# Nanobody design against a Planctomycetota response regulator

The target is a two-component response regulator from Planctomycetota, possibly a single domain of it: MRLDLATHRAERAGQKLDLTAKEEALLVFFLRHPGEVLSRTRIYEAVWDERYDGLSNTLEVHVMELRKKLEAHGARLIRTLRGRGYSFGAEPE

The starting binder is a 113-residue nanobody (VHH): QVQLQESGGGLVQAGGSLRLSCAASGNTLLKYANGWYRQAPGKEREFVAAITGGDILFYADSVKGRFTISRDNAKNTVYLQMNSLKPEDTAVYYCASLFNGYWGQGTQVTVSS

Modelled complex:
Amino acid sequence: MRLDLATHRAERAGQKLDLTAKEEALLVFFLRHPGEVLSRTRIYEAVWDERYDGLSNTLEVHVMELRKKLEAHGARLIRTLRGRGYSFGAEPE
Amino acid sequence: QVQLQESGGGLVQAGGSLRLSCAASGNTLLKYANGWYRQAPGKEREFVAAITGGDILFYADSVKGRFTISRDNAKNTVYLQMNSLKPEDTAVYYCASLFNGYWGQGTQVTVSS
């Protein structure tokens, strides 16, 4: 069962980014792991809540769309580490 | 030298409030994104709250409705208002500039019952 993380913050000041449910789940996962080098497998299994089934570029497409939306609001937070996966925010400590 | 400095921690009774501040010096860029994290003894660091450059706010479920993150871009400072504090909120609280990866040294928050 996939977590429903779409219902966060209708707090007064903030508006949600225009994210799909999966993009939001991906962002929440990244927020929980700042600075870690996160493999594609680890991200996929955490966010899609299933075994890695050999789907083609599903994760990469979602990361690309999430990155574009974050950068449009001045937040360059997702780094691609070629051959290793992704990092959110800073390089690891 | 670029640094983040947290302040405002301390000892407070359950039900009380504290306001944490995170001031940045040098080229630390809090205006793009900042996060607050906390770590209790013997536990993994956990996410508390974040604010993006577009002022989109995220909160951990455990603090929603009690904590509020805000930012003053002119002062390059981010705040965490913590209300209705509980003993389980006891931890070292860290400020992070998510854009360029700087972390503060942390400020202790202790909530007594």
């Amino acid at each position: 069962m996939r977590l429903d993380l779409a219902t966060h913050r209708a707090e007064r000041a903030g508006q949600k980014l225009d994210l799909t449910a999966k993009e939001e789940a991906l962002l929440v996962f990244f927020l929980r792991h700042p600075g870690e080098v996160l493999s594609r497998t680890r991200i996929y299994e955490a966010v899609w809540d299933e075994r890695y089934d050999g789907l083609s570029n599903t994760l990469e497409v979602h990361v690309m769309e999430l990155r574009k939306k974050l950068e449009a609001h001045g937040a360059r937070l997702i780094r691609t580490l070629r051959g290793r996966g992704y990092s959110f925010g800073a390089e690891p400590e | 030298q670029v640094q983040l400095q947290e302040s405002g921690g301390g000892l407070v009774q359950a039900g009380g409030s504290l306001r944490l501040s995170c001031a940045a010096s040098g080229n630390t860029l809090l205006k793009y994104a900042n996060g607050w994290y906390r770590q209790a003894p013997g536990k993994e660091r956990e996410f508390v709250a974040a604010i993006t450059g577009g002022d989109i706010l995220f909160y951990a479920d455990s603090v929603k409705g009690r904590f509020t993150i805000s930012r003053d871009n002119a002062k390059n400072t981010v705040y965490l208002q913590m209300n209705s504090l509980k003993p389980e909120d006891t931890a070292v609280y860290y400020c992070a500039s998510l854009f360029n990866g700087y972390w503060g040294q942390g400020t202790q928050v202790t909530v007594s019952s």

The site comprises target residues E24, L27, V28, L31, R32, L70 and H73 in helices, and L19, P34, G74, A75, R76, L77, G89 and A90 in loops.

Nothing here was measured: all structures and effects on binding are model predictions. Numbering runs sequentially along each chain, without an antibody scheme. Every swap is in the binder, and each step is compared with the reference, the best design so far. The first reference is the starting nanobody, which has no reliable binding pose.

## Step 1: D55N, F58Y, G101D

These swaps are predicted to be deleterious. CDR2 loses a charge and gains a hydroxyl, while CDR3 trades a flexible glycine for an acid. Neither design docks reliably, so contacts cannot explain the drop.

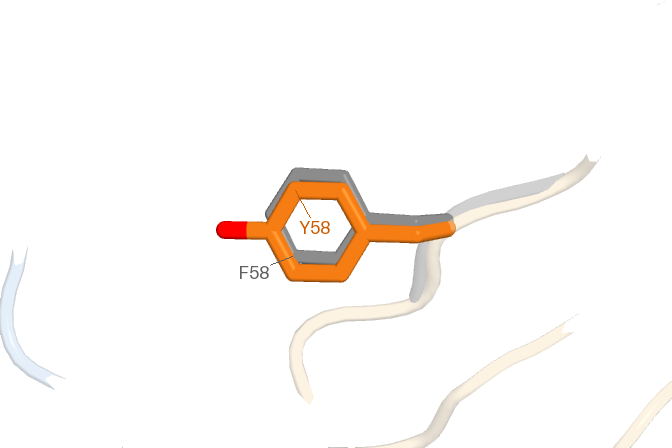
F58Y with the old binder laid onto the new pose and no target residue near enough to draw; close-ups show old side chains gray, new ones orange and target residues blue. The close-ups each come from a single predicted structure, whose polar contacts are dashed; the text goes by what most predictions agree on, which may be fewer bonds.

## Step 2: G54E, L57T, F99E

Predicted affinity falls. Two acids arrive, in CDR2 and CDR3, and two hydrophobic side chains go. The pose remains unsettled and the cause unclear, and the swaps are dropped.

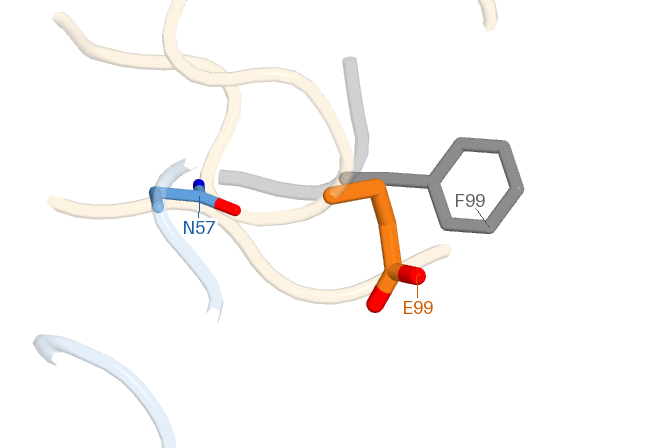
F99E with target N57, the old binder laid onto the new pose.

## Step 3: Y32S, Y59H

The pair is predicted to be neutral. Replacing a tyrosine in each of CDR1 and CDR2 with a smaller polar residue leaves the binding mode undefined. The start remains the reference.

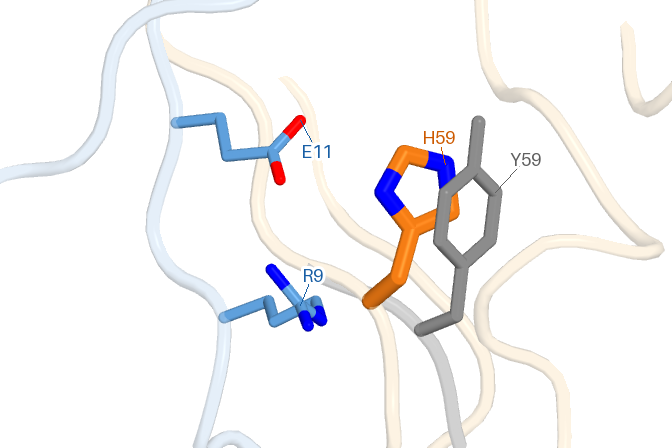
Y59H with target R9 and E11.

## Step 4: D55S, I56L, L57T

Predicted affinity holds about level. These CDR2 residues previously had no dependable placement. Now L56 rests against target L17, S55 grazes target A13, and T57 finds no lasting partner. So small a hydrophobic contact apparently adds little, and the swaps are not kept.

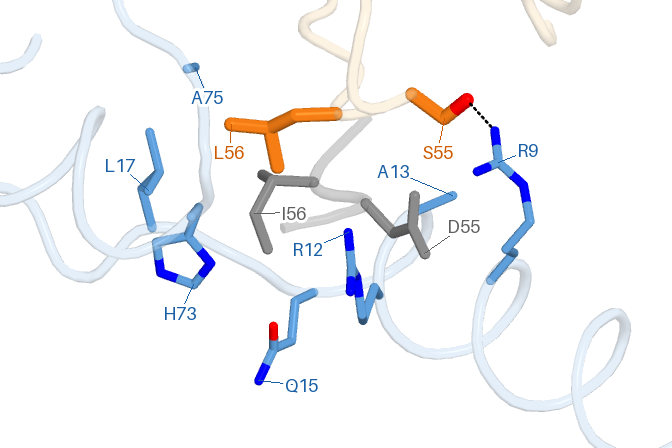
I56L and D55S with target R12, A13, L17 and H73.

## Step 5: L57Q, Y59R

The variant performs much like the reference in silico. An amide and a positive charge make CDR2 more polar, but the nanobody still has no clear placement. The reference stands.

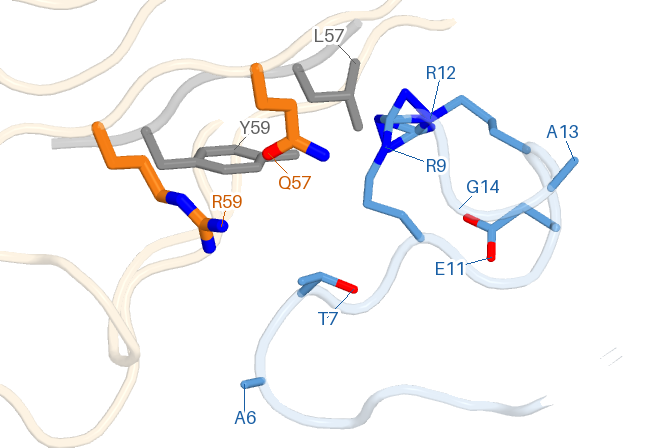
L57Q and Y59R with target R9, E11 and R12.

## Step 6: A33V, G101F

The predicted effect is negligible. Where no contacts could be assigned before, V33 in CDR1 meets target L77, and F101 in CDR3 lies against target G35, F88 and G89. The added nonpolar contact brings no clear gain, and neither swap is retained.

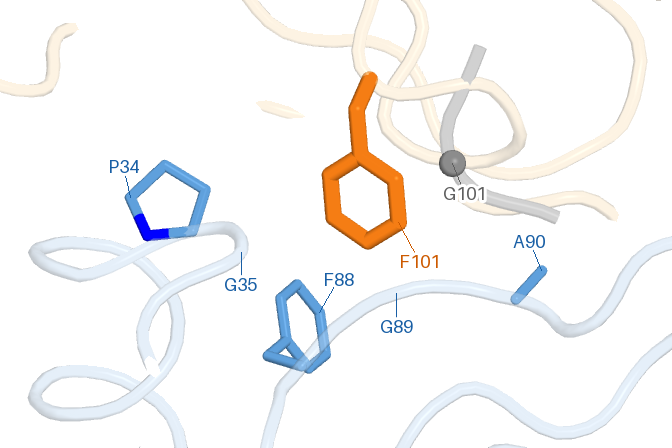
G101F with target G35, F88 and G89.

## Step 7: T52I

This single swap is predicted to be beneficial. With threonine at this CDR2 position the pose was uncertain; isoleucine nestles against target L27 and L70. Both side chains are β-branched, but isoleucine is larger and lacks the hydroxyl, which probably lets it anchor the loop among the leucines. This design becomes the reference.

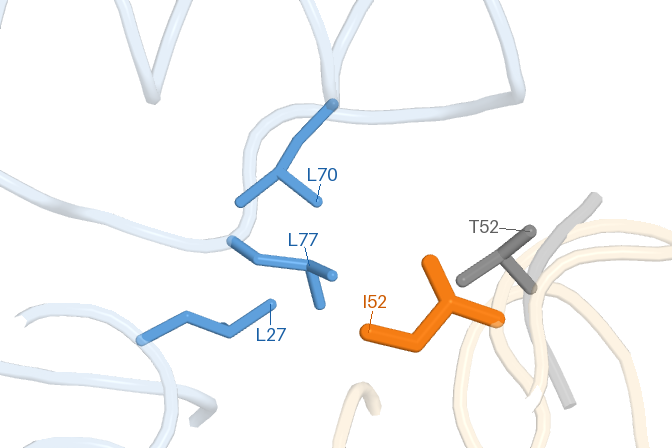
T52I with target L27, L70 and L77.

## Step 8: D55N, F58W, L98F

Predicted affinity falls sharply. In the reference, D55 touches target K16 and F58 covers target E24, L27 and L31. L98 in CDR3 sits against target P34 and forms a backbone-to-backbone hydrogen bond with target A90. The variant has no reliable pose. Enlarging two contact residues may crowd the interface, though no swap is isolated. The reference is unchanged.

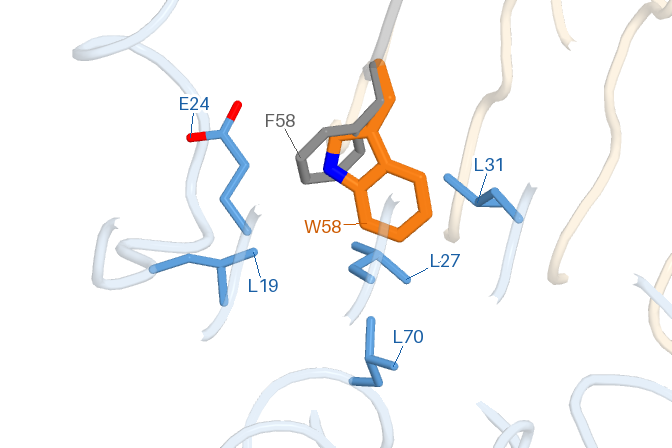
F58W with target E24, L27 and L31, the variant laid onto the earlier pose.

## Step 9: Y32F, G53L, F58Y

The variant underperforms badly in silico and is discarded. Y32 had rested on target G74, G53 had skimmed target H73, and F58 had lain across target E24, L27 and L31. The pose now becomes uncertain. Leucine may not fit where glycine did, or a hydroxyl at 58 may be unwelcome beside the leucines.

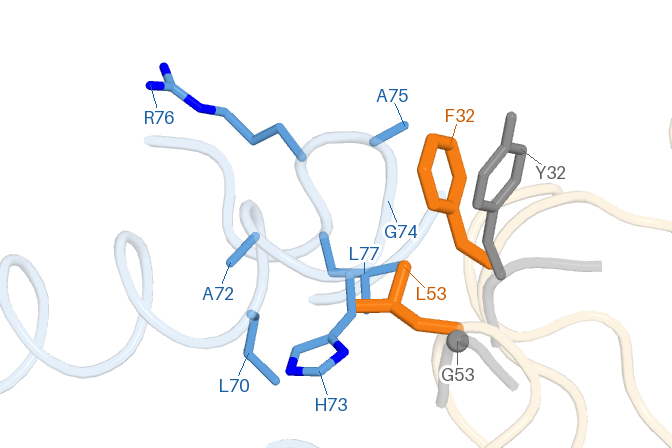
Y32F and G53L with target H73, G74 and A75, the variant laid onto the earlier pose.

## Step 10: I52G, L57W, Y102F

The predicted effect is strongly negative, and docking is no longer defined. L57 had no persistent partner and Y102 only brushed target E93, whereas I52 was seated on target L27 and L70. Removing that side chain is the likeliest cause, although three swaps are confounded. The reference stays.

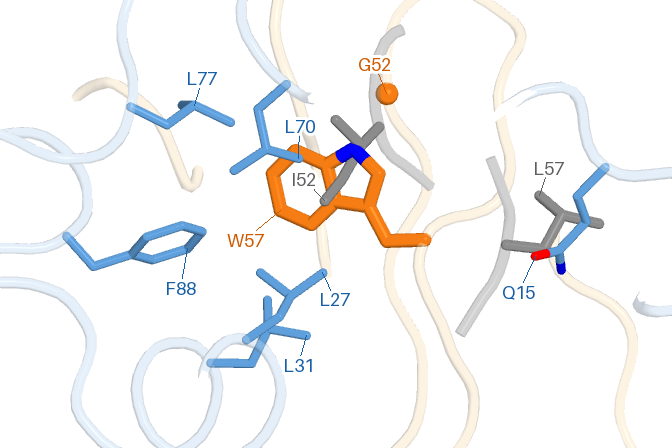
L57W and I52G with target Q15, L27 and L70, the variant laid onto the earlier pose.

## Step 11: F58W, L98E

This pair is predicted to be highly deleterious and is dropped. With the pose in doubt, neither the F58 contacts with target E24, L27 and L31 nor the L98 contacts with target P34 and A90 can be traced. Glutamate is a poor match for a proline ring, and tryptophan may be too bulky. Both F58W variants also alter L98, so blame cannot be divided.

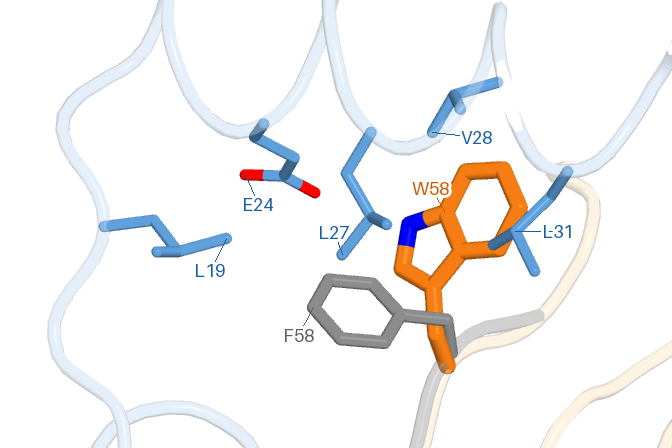
F58W with target L27, V28 and L31, the variant laid onto the earlier pose.

## Step 12: L57I, N100I

The design underperforms in silico and is set aside. L57 had no stable contact, and N100 in CDR3 only grazed target A90 and E91, yet the pose becomes unreliable. The contacts do not explain this.

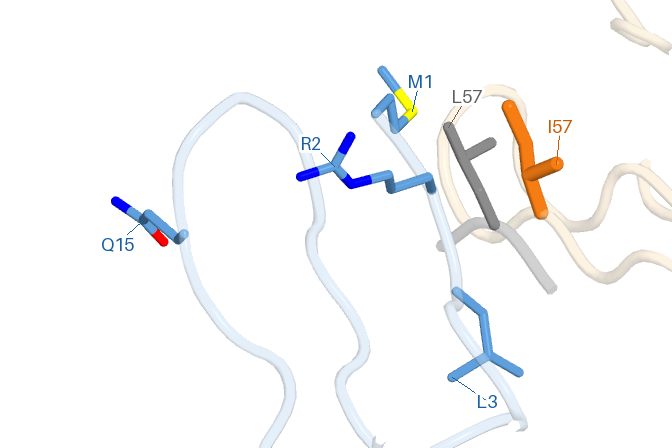
L57I with target M1, R2, L3 and Q15.

## Step 13: Y32R, F58V

Predicted affinity rises, making this the new reference. Where Y32 leaned on target G74, binder R32 hydrogen-bonds to that residue's backbone. V58 keeps the phenylalanine's contacts with target L27 and L31 but leaves target E24.

The pose shifts: I52 reaches target L77, D55 hydrogen-bonds to target H73, and binder K64 forms a salt bridge with target E24. The smaller valine may make room for this seating, but the two swaps share the credit.

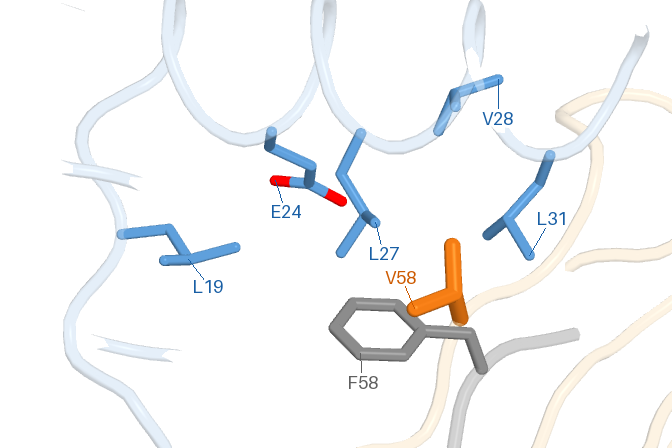
F58V with target E24, L27 and L31.

## Step 14: I52T

Reverting to threonine has a large negative predicted effect. T52 touches target L77, as I52 did, but the nanobody moves. I56 trades target H73 for L70, and binder L57 and Y59 form backbone hydrogen bonds with target E11 and R9, respectively. The D55 hydrogen bond to target H73 and the K64 salt bridge to target E24 disappear.

The new bonds evidently do not compensate. This isolated swap suggests that isoleucine holds the whole loop in place, and I52 stays.

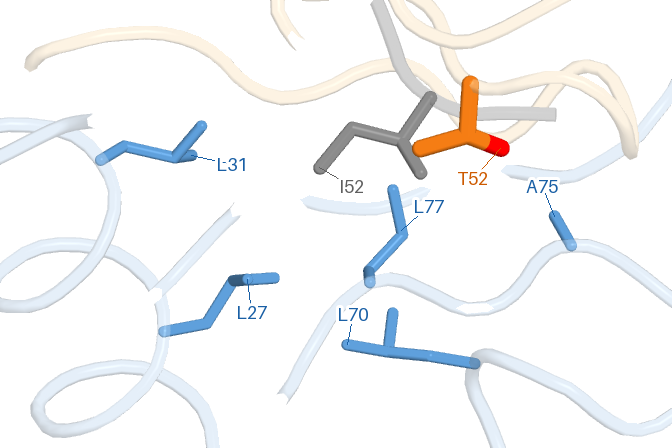
I52T with target L27, L70 and L77.

## Step 15: I52F, L57Y, V58F

Predicted affinity drops steeply, and the trio is not kept. I52 had contacted target L77, V58 had contacted target L27 and L31, and L57 had no regular partner. With three aromatic rings in CDR2, no dependable pose remains. F58 was tolerated earlier, so crowding at 52, or from the rings together, is plausible.

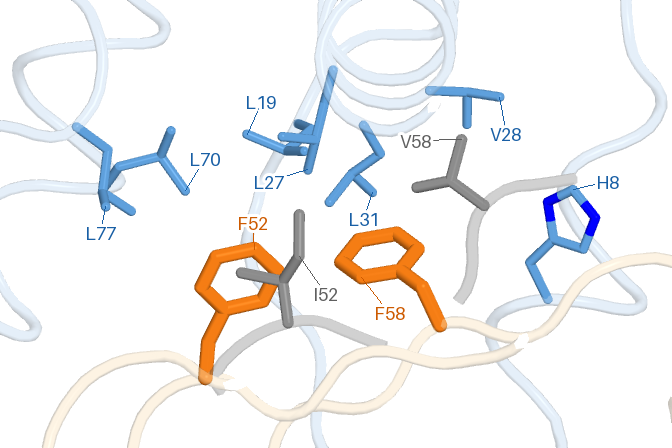
I52F and V58F with target L27, L31, L70 and L77.

## Step 16: A33L, I52L

The variant underperforms by a wide margin in silico, so the reference holds. L33 keeps alanine's contact with target L77 and adds target F88. Position 52 moves from target L77 to L70, and D55 loses its hydrogen bond to target H73. The larger L33 may displace its neighbor, or leucine's different branching may fit poorly at 52.

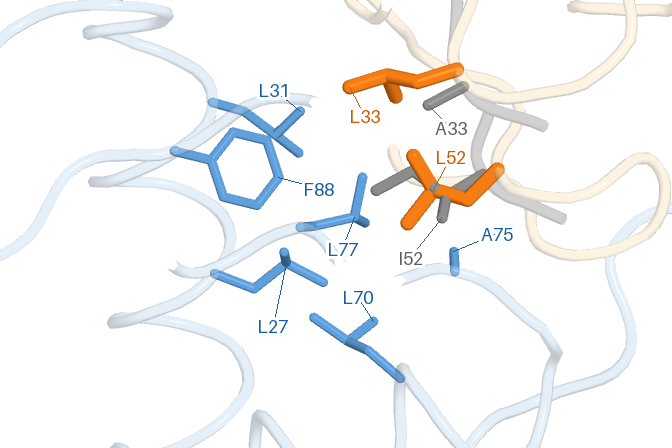
I52L and A33L with target L70, L77 and F88.

## Step 17: D55S, I56L, F99Q

The variant outperforms the reference in silico and replaces it. S55 only brushes target H73, giving up the aspartate's hydrogen bond. L56 keeps isoleucine's contact with target H73 and exchanges target L17 for L19. Q99 stays on target L77, as F99 did, and adds target A75, while I52 regains target L70.

Closer nonpolar packing may outweigh the lost bond, though no swap is isolated. D55S and I56L also appeared in the neutral step 4, so any benefit from them probably depends on context.

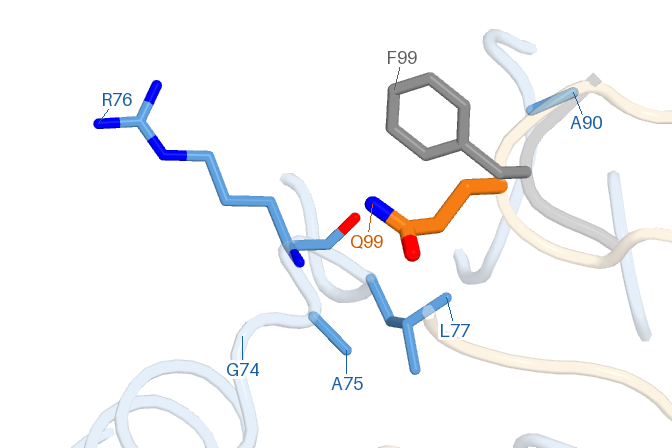
F99Q with target G74, A75 and L77.

## The resulting design

The best design comes from step 17 and carries Y32R, T52I, D55S, I56L, F58V and F99Q: QVQLQESGGGLVQAGGSLRLSCAASGNTLLKRANGWYRQAPGKEREFVAAIIGGSLLVYADSVKGRFTISRDNAKNTVYLQMNSLKPEDTAVYYCASLQNGYWGQGTQVTVSS

It far outperforms the start in silico, and its interface is modelled with confidence.

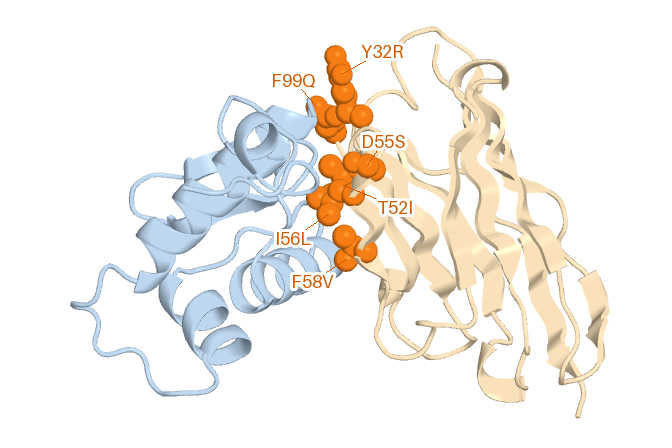
The final complex, with the target pale blue, the binder pale orange and side chains that differ from the start as orange spheres.

## What this target wants from a binder

The predictions favor compact aliphatic side chains in CDR2. The clearest case is I52, against target L27, L70 and L77, the only position tested by single swaps. V58 covers target L27 and L31, A50 meets target L31, and L56 lies against target L19 and H73.

Around this core, the favored design has a small A33 on target L77 and a long polar binder R32 on target G74. In CDR3, Q99 lies along target A75 and L77, and L98 makes a backbone hydrogen bond with target A90. Framework aromatics, never varied, complete the interface: F47 rests on target L31 and R32, Y37 and W103 touch target P34, and Y37 hydrogen-bonds to the backbone of target L31.

The predictions disfavor threonine at 52. With less certainty, because these swaps came in groups, they also disfavor glycine, leucine or phenylalanine at 52, tryptophan or tyrosine at 58, leucine at 33 or 53, and phenylalanine or glutamate at 98. Overall they favor a close fit to the target's leucines over added bulk or extra hydrogen bonds.